A binder for this site had to satisfy two kinds of chemistry at once: exposed hydrophobic side chains, and the positively charged arginines and lysine among them. The target was a helix-turn-helix DNA binding domain protein from Marthavirus, and the binder an 80-residue helical minibinder.

Target sequence: MSTEIPAGEPLQDVAERLNTAALGVVESREKLIARVVEAKTVHRMTNVEIAKHVGLTEGAVRAILKKALEA

Starting binder: SPEEEQDISDELDFALFEMKNQLQIIEQALQDEFPSLVRRAQRAYRQTKRAKAAGDLRGAQRAKRVFERTVRQIFREAAQ

A model of the two together, with the target as the first chain:
Amino acid sequence: MSTEIPAGEPLQDVAERLNTAALGVVESREKLIARVVEAKTVHRMTNVEIAKHVGLTEGAVRAILKKALEA
Amino acid sequence: SPEEEQDISDELDFALFEMKNQLQIIEQALQDEFPSLVRRAQRAYRQTKRAKAAGDLRGAQRAKRVFERTVRQIFREAAQ
């Protein structure tokens, strides 16, 4: 659907689709952070193991954990 | 300091992941409406990635700011 925008689609409809997708990104980001924290604190996974499972670099995992656990 | 540089490098890794996700959404939703702005965001993403890979952390941060400003402009244009 979104990769094949019909000719003449109203800009309001495009903007609404963008807003919906942007909200989905925020929700997915929060879920990812929670999963990373859970993997570390509950399941005691290493940063390398977490990175492999969630498709992030080890550095990204470290950054997530530093921010989440310092809060 | 080495600790501060590691923190910046790690934060850029997560930022690059987030930027890639934002680009996919913007490309899918707005490529046809704002192709020049989308291309600018794509270039800024690639420059951030390239600079970080080269160890140029300040250059990566500058390119990331260009990406962020470009995305804000895209959203402003889409809202009008």

Nothing here was measured; every structure and outcome is a computed prediction.

At the start, the binder's first helix made most of the contacts. Its D7, D10 and E18 formed salt bridges with target K66, R62 and R29, respectively, while its F14 and F17 rested on hydrophobic residues. Each variant was compared with the parent sequence, meaning the best design up to that point.

## Variant 1: A78->L

Binder A78, in the third helix, only grazed target L11. In predicted binding, A78->L against the parent sequence was a tie. Leucine reached target L11, A15 and L18, but the extra contact brought no evident benefit, and alanine stayed.

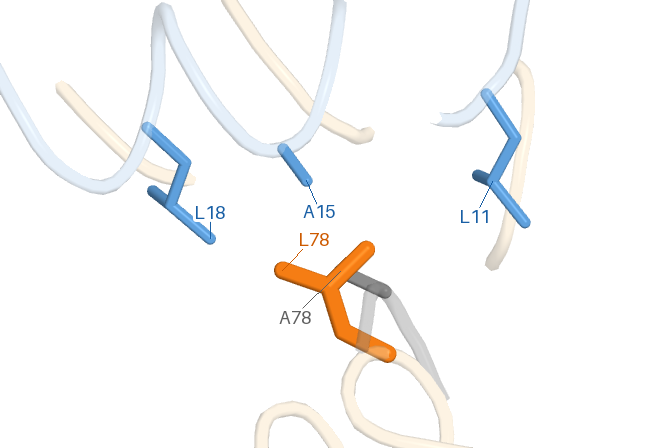
A78->L beside target L11, A15 and L18, with the old side chain gray, the new one orange and target residues blue. Here and below, any dashes link polar atoms that lie close in one sampled model; the text goes by what most predictions agree on, which may be fewer bonds.

## Variant 2: F17->W

Binder F17, in the first helix, lay against target L32 and L56. Relative to the parent sequence, F17->W made a better predicted binder and was carried forward. Tryptophan kept both contacts and added target R29, while binder F14 gained target I33. The larger ring probably spanned the leucines and the arginine side chain more fully.

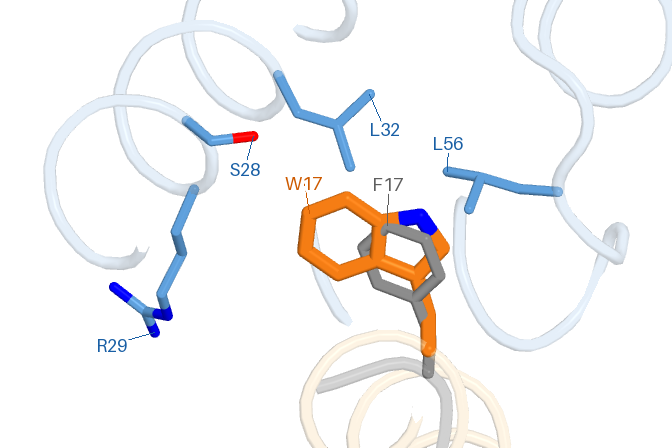
F17->W with target S28, R29, L32 and L56.

## Variant 3: E18->Y

Next door, binder E18 formed a salt bridge with target R29. Modelled in the complex, the E18->Y variant appeared a far stronger binder and became the parent sequence.

Tyrosine packed against target V25 and R29, and binder D7, D10 and I25 gained packing on target K66, A63 and A22, respectively. Covering this patch with a ring was apparently worth more than the charge pair.

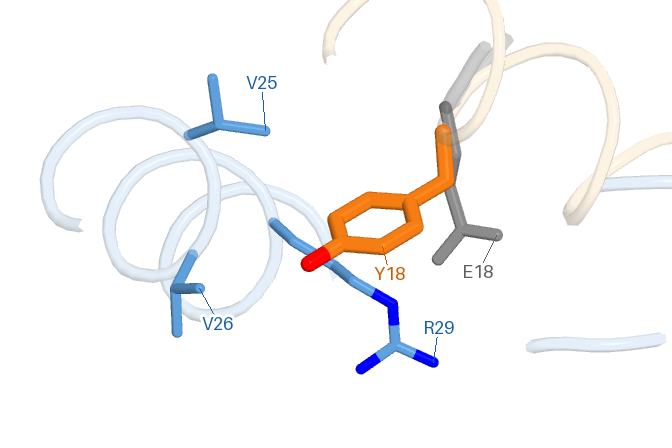
E18->Y with target V25, V26 and R29.

## Variant 4: Q28->Y

Binder Q28, late in the first helix, touched M1 and T3 at the target's N-terminus. As a variant of the parent sequence, Q28->Y was a far weaker predicted binder. Tyrosine found no lasting partner, binder I25 lost target A22, and binder A29 lost target L18. The bulky ring may have unsettled this end of the helix.

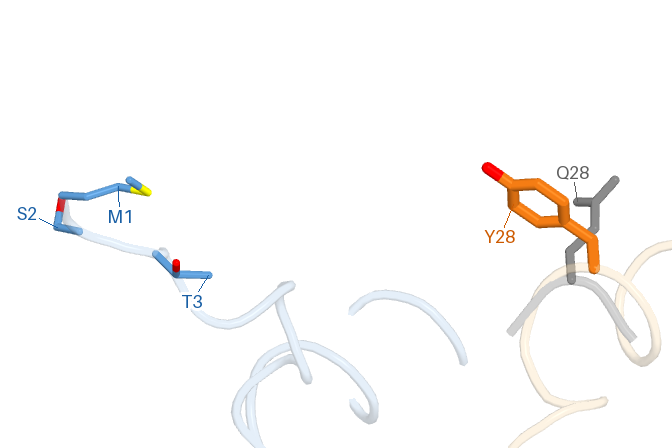
Q28->Y near target M1, S2 and T3.

## Variant 5: I25->L and Q28->M

Binder I25 sat against target L18, A21, A22 and V25, and binder Q28 against target M1 and T3. Together, I25->L and Q28->M were expected to weaken binding greatly.

Leucine kept isoleucine's partners, but methionine made no stable contact. Binder D13 and A29 also lost target G59 and L18, respectively. Losing glutamine may again have hurt, though either edit could have been responsible.

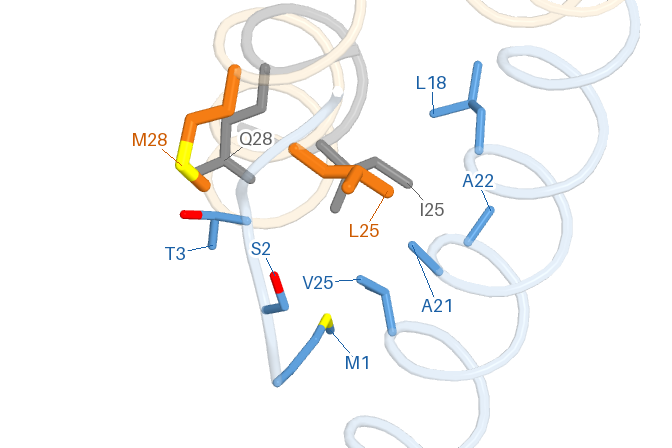
I25->L and Q28->M with target M1, T3, L18, A21, A22 and V25.

## Variant 6: D13->I

Binder D13, in the first helix, hydrogen-bonded to target T57 and nestled against T57, G59 and A60. Between D13->I and the parent sequence, the predicted advantage went heavily to the parent. The variant could not be placed reliably on the target. Isoleucine cannot make that side-chain hydrogen bond, a plausible cause.

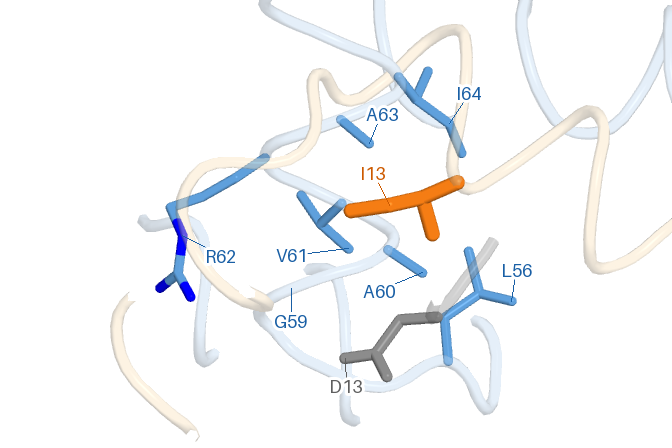
D13->I laid onto the parent's pose, near target L56, G59, A60 and A63.

## Variant 7: D10->V

One turn earlier, binder D10 formed a salt bridge with target R62 and packed against G59, R62 and A63. D10->V made a much poorer predicted binder than the parent sequence. No dependable bound arrangement emerged, perhaps because valine offered the arginine no opposite charge.

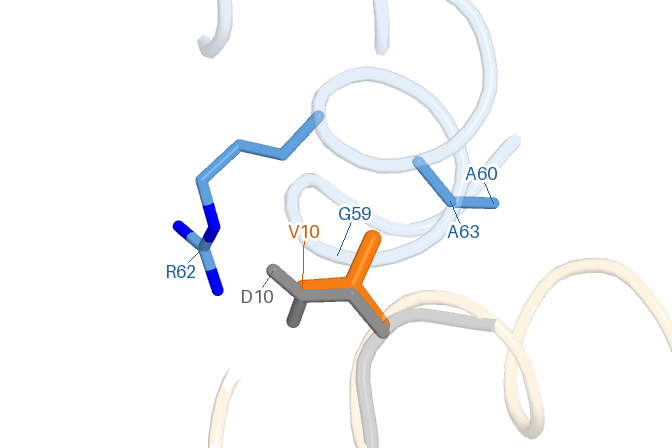
D10->V laid onto the parent's pose, with target G59, A60, R62 and A63.

## Variant 8: I25->A and F34->L

Binder I25 touched target L18, A21, A22 and V25, whereas binder F34, in a loop, had no consistent partner. With I25->A and F34->L, the modelled variant seemed a stronger binder, and both edits were carried forward.

Alanine touched only target A21, and the new leucine stayed off the interface. Target L18 lost binder L30 but gained binder I26, while binder A29 gained packing and a backbone hydrogen bond with target R17. A smaller side chain may have let the helix settle differently, although neither edit was tested alone.

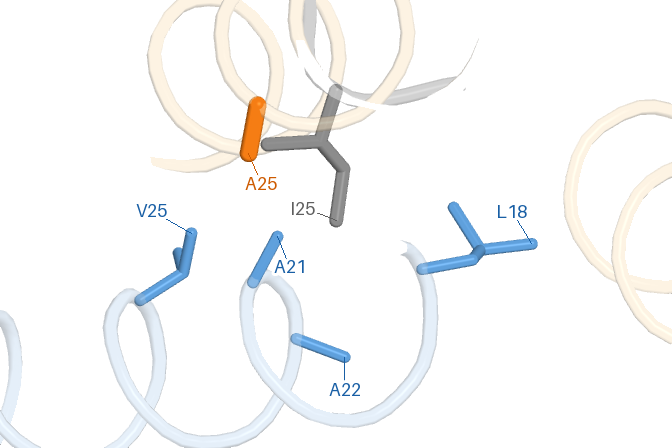
I25->A with target L18, A21, A22 and V25.

## Variant 9: D13->Y and N21->F

Binder D13 still hydrogen-bonded to target T57, and binder N21, two turns along, just brushed target V25. The variant combining D13->Y and N21->F was computed to bind far more weakly than the parent sequence. Its placement was uncertain. Losing aspartate's hydrogen bond would fit the D13->I result, but the phenylalanine could also have contributed.

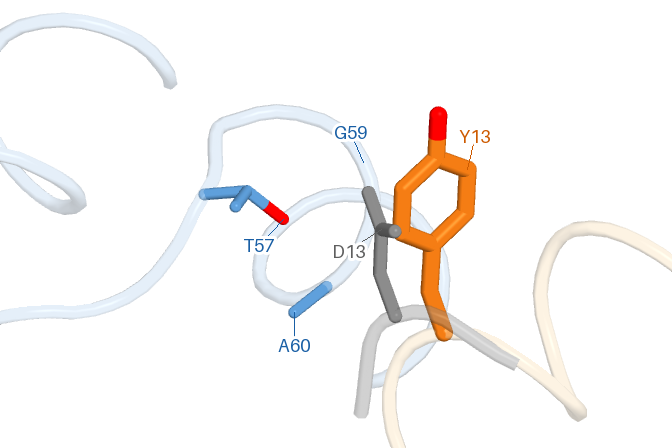
D13->Y with target T57, G59 and A60.

## Variant 10: L34->N

Binder loop residue L34 had no regular contact with the target. L34->N was expected to leave binding about as it was, so leucine remained. Asparagine found no partner either, suggesting that this position did not need a hydrophobic side chain.

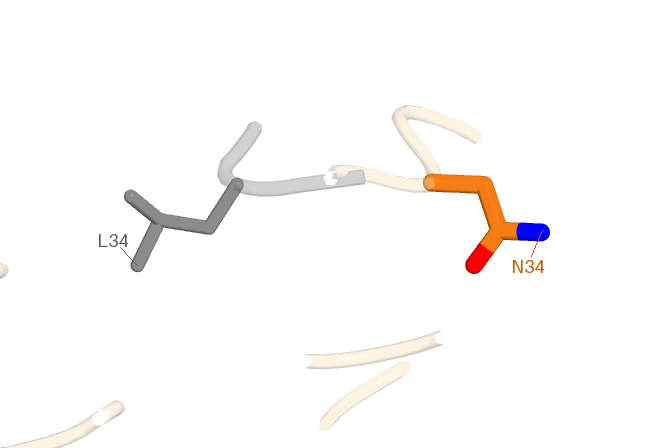
L34->N, with the parent laid onto the new pose and no target residue close enough to draw.

## Variant 11: E77->R

Binder E77, in the third helix, lightly touched target L11. Comparing E77->R with the parent sequence gave a predicted draw, and glutamate was kept. Arginine made the same glancing contact, while binder D10 lost its packing on target A63. Charge probably mattered little at this edge of the interface.

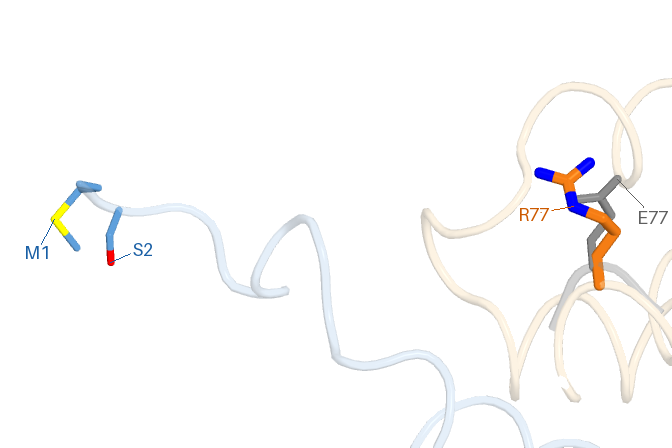
E77->R near target M1 and S2.

## Variant 12: A25->L

Binder A25 rested on target A21 alone. Relative to the parent sequence, A25->L made a far poorer binder in the prediction.

Leucine reached target L18, A21 and A22, but binder I26 lost target L18, and binder A29 lost both its hydrogen bond and its packing with target R17. These were the contacts gained in variant 8, supporting the idea that bulk here kept neighboring residues from settling in.

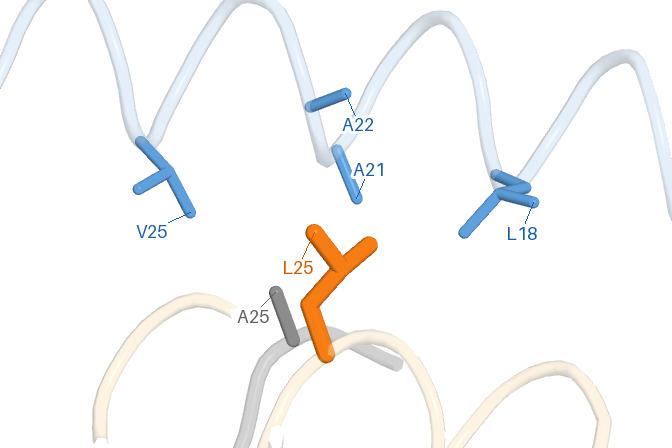
A25->L among target L18, A21, A22 and V25.

## Variant 13: D10->Y

Binder D10 paired with target R62 and lay against target G59 and A63. In the modelled complex, the D10->Y variant looked a much weaker binder. It had no trustworthy pose from which to read contacts. Like valine, tyrosine removed the negative charge, the likeliest shared explanation.

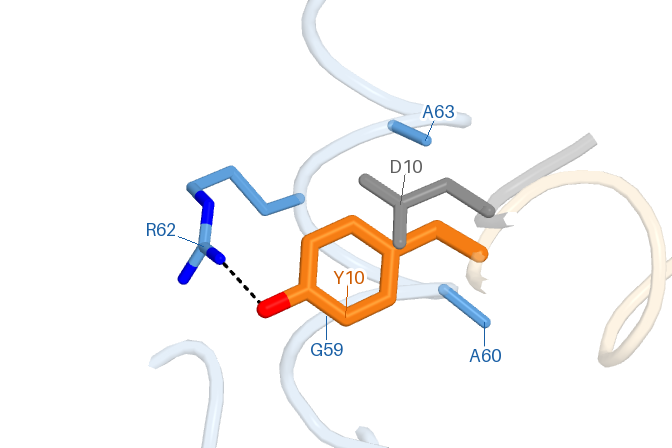
D10->Y with target G59, A60, R62 and A63.

## Variant 14: D32->G

Binder D32, in the loop after the first helix, made no sustained target contact. As a variant of the parent sequence, D32->G was predicted to be about equally effective and was not adopted. Glycine also stayed unengaged, so neither the lost charge nor the added flexibility seemed important.

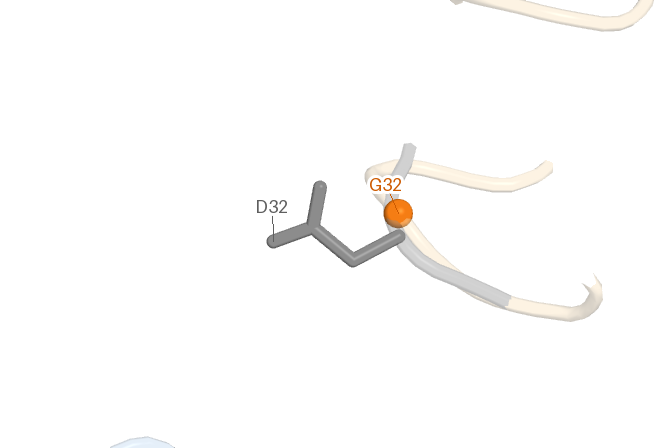
D32->G, with no target residue near enough to show.

## Variant 15: D10->A and E11->D

Binder D10 held the salt bridge to target R62, while its neighbor E11 skimmed target A63. D10->A with E11->D was expected to weaken binding sharply. No convincing complex emerged. The edits could not be separated, but the result fitted the other losses of D10, and an aspartate next door evidently did not compensate.

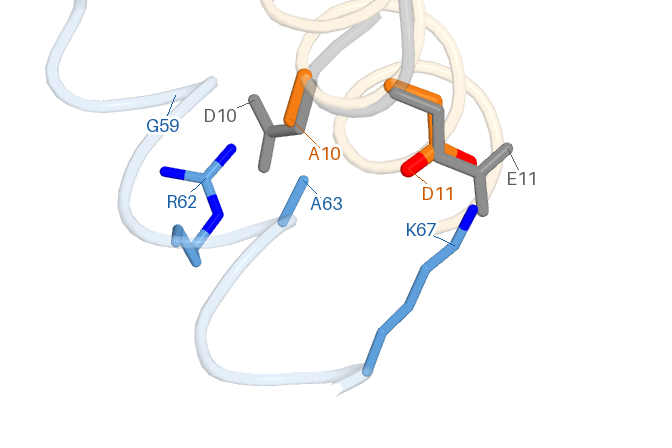
D10->A and E11->D with target G59, R62, A63 and K67.

## Variant 16: L37->F

Binder L37, in the second helix, had no settled target partner. L37->F and the parent sequence came out roughly level in predicted binding, so leucine stayed. Phenylalanine did not engage the target either, which probably explains why its ring added nothing.

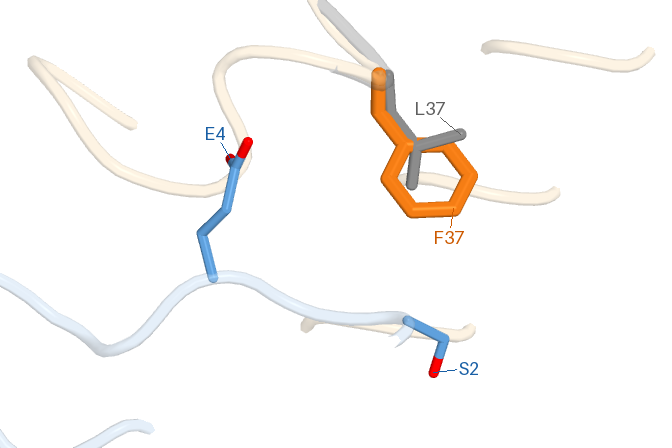
L37->F near target S2 and E4.

## Variant 17: D7->K and W17->K

Binder D7 formed a salt bridge with target K66, and binder W17 covered target R29, L32 and L56. Relative to the parent sequence, D7->K with W17->K made a far poorer predicted binder. Its position on the target was unresolved. Both edits put positive charge near basic target residues, and one also removed a large ring, so either or both could have done the damage.

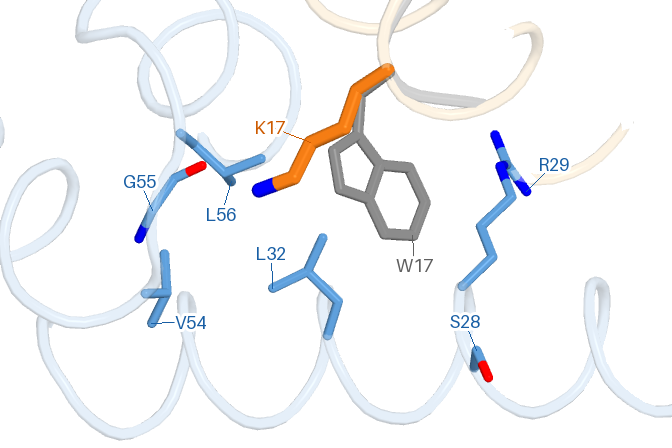
W17->K laid onto the parent's pose, with target residues including R29, L32 and L56.

## What this target wants

The best design was variant 8, carrying F17->W, E18->Y, I25->A and F34->L. It was predicted to bind far better than the start, with a confidently modelled interface.

Final binder: SPEEEQDISDELDFALWYMKNQLQAIEQALQDELPSLVRRAQRAYRQTKRAKAAGDLRGAQRAKRVFERTVRQIFREAAQ

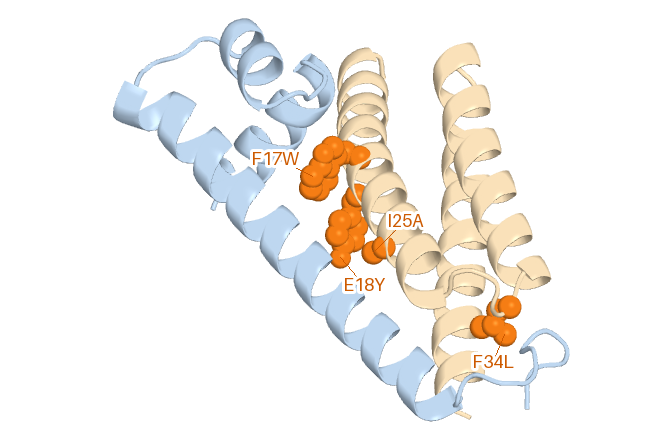
The final complex, with the target pale blue, the binder pale orange and side chains that differ from the start as orange spheres.

The predictions favored one main helix whose chemistry changed along its length. First came aspartates: binder D7 and D10 paired with target K66 and R62, and binder D13 hydrogen-bonded to target T57. Single edits supported D10 and D13, whereas D7 was only changed alongside another residue.

In the middle, the predictions favored large aromatics, with binder W17 and Y18 covering target R29 and its hydrophobic neighbors, beside the unedited binder F14. Farther along, they preferred alanine to leucine at binder position 25, apparently leaving room for binder I26 and A29 to meet target L18 and R17. From the third helix, F75 and A78 added packing on target A15, L18 and A22.

The changes to avoid, by these predictions, were replacing the interface aspartates, putting leucine at binder position 25 or tyrosine at 28, and probably placing lysines opposite the target's basic residues. Single edits at binder positions 32, 34, 37, 77 and 78 made little difference, and giving one side chain more contacts did not reliably improve predicted binding.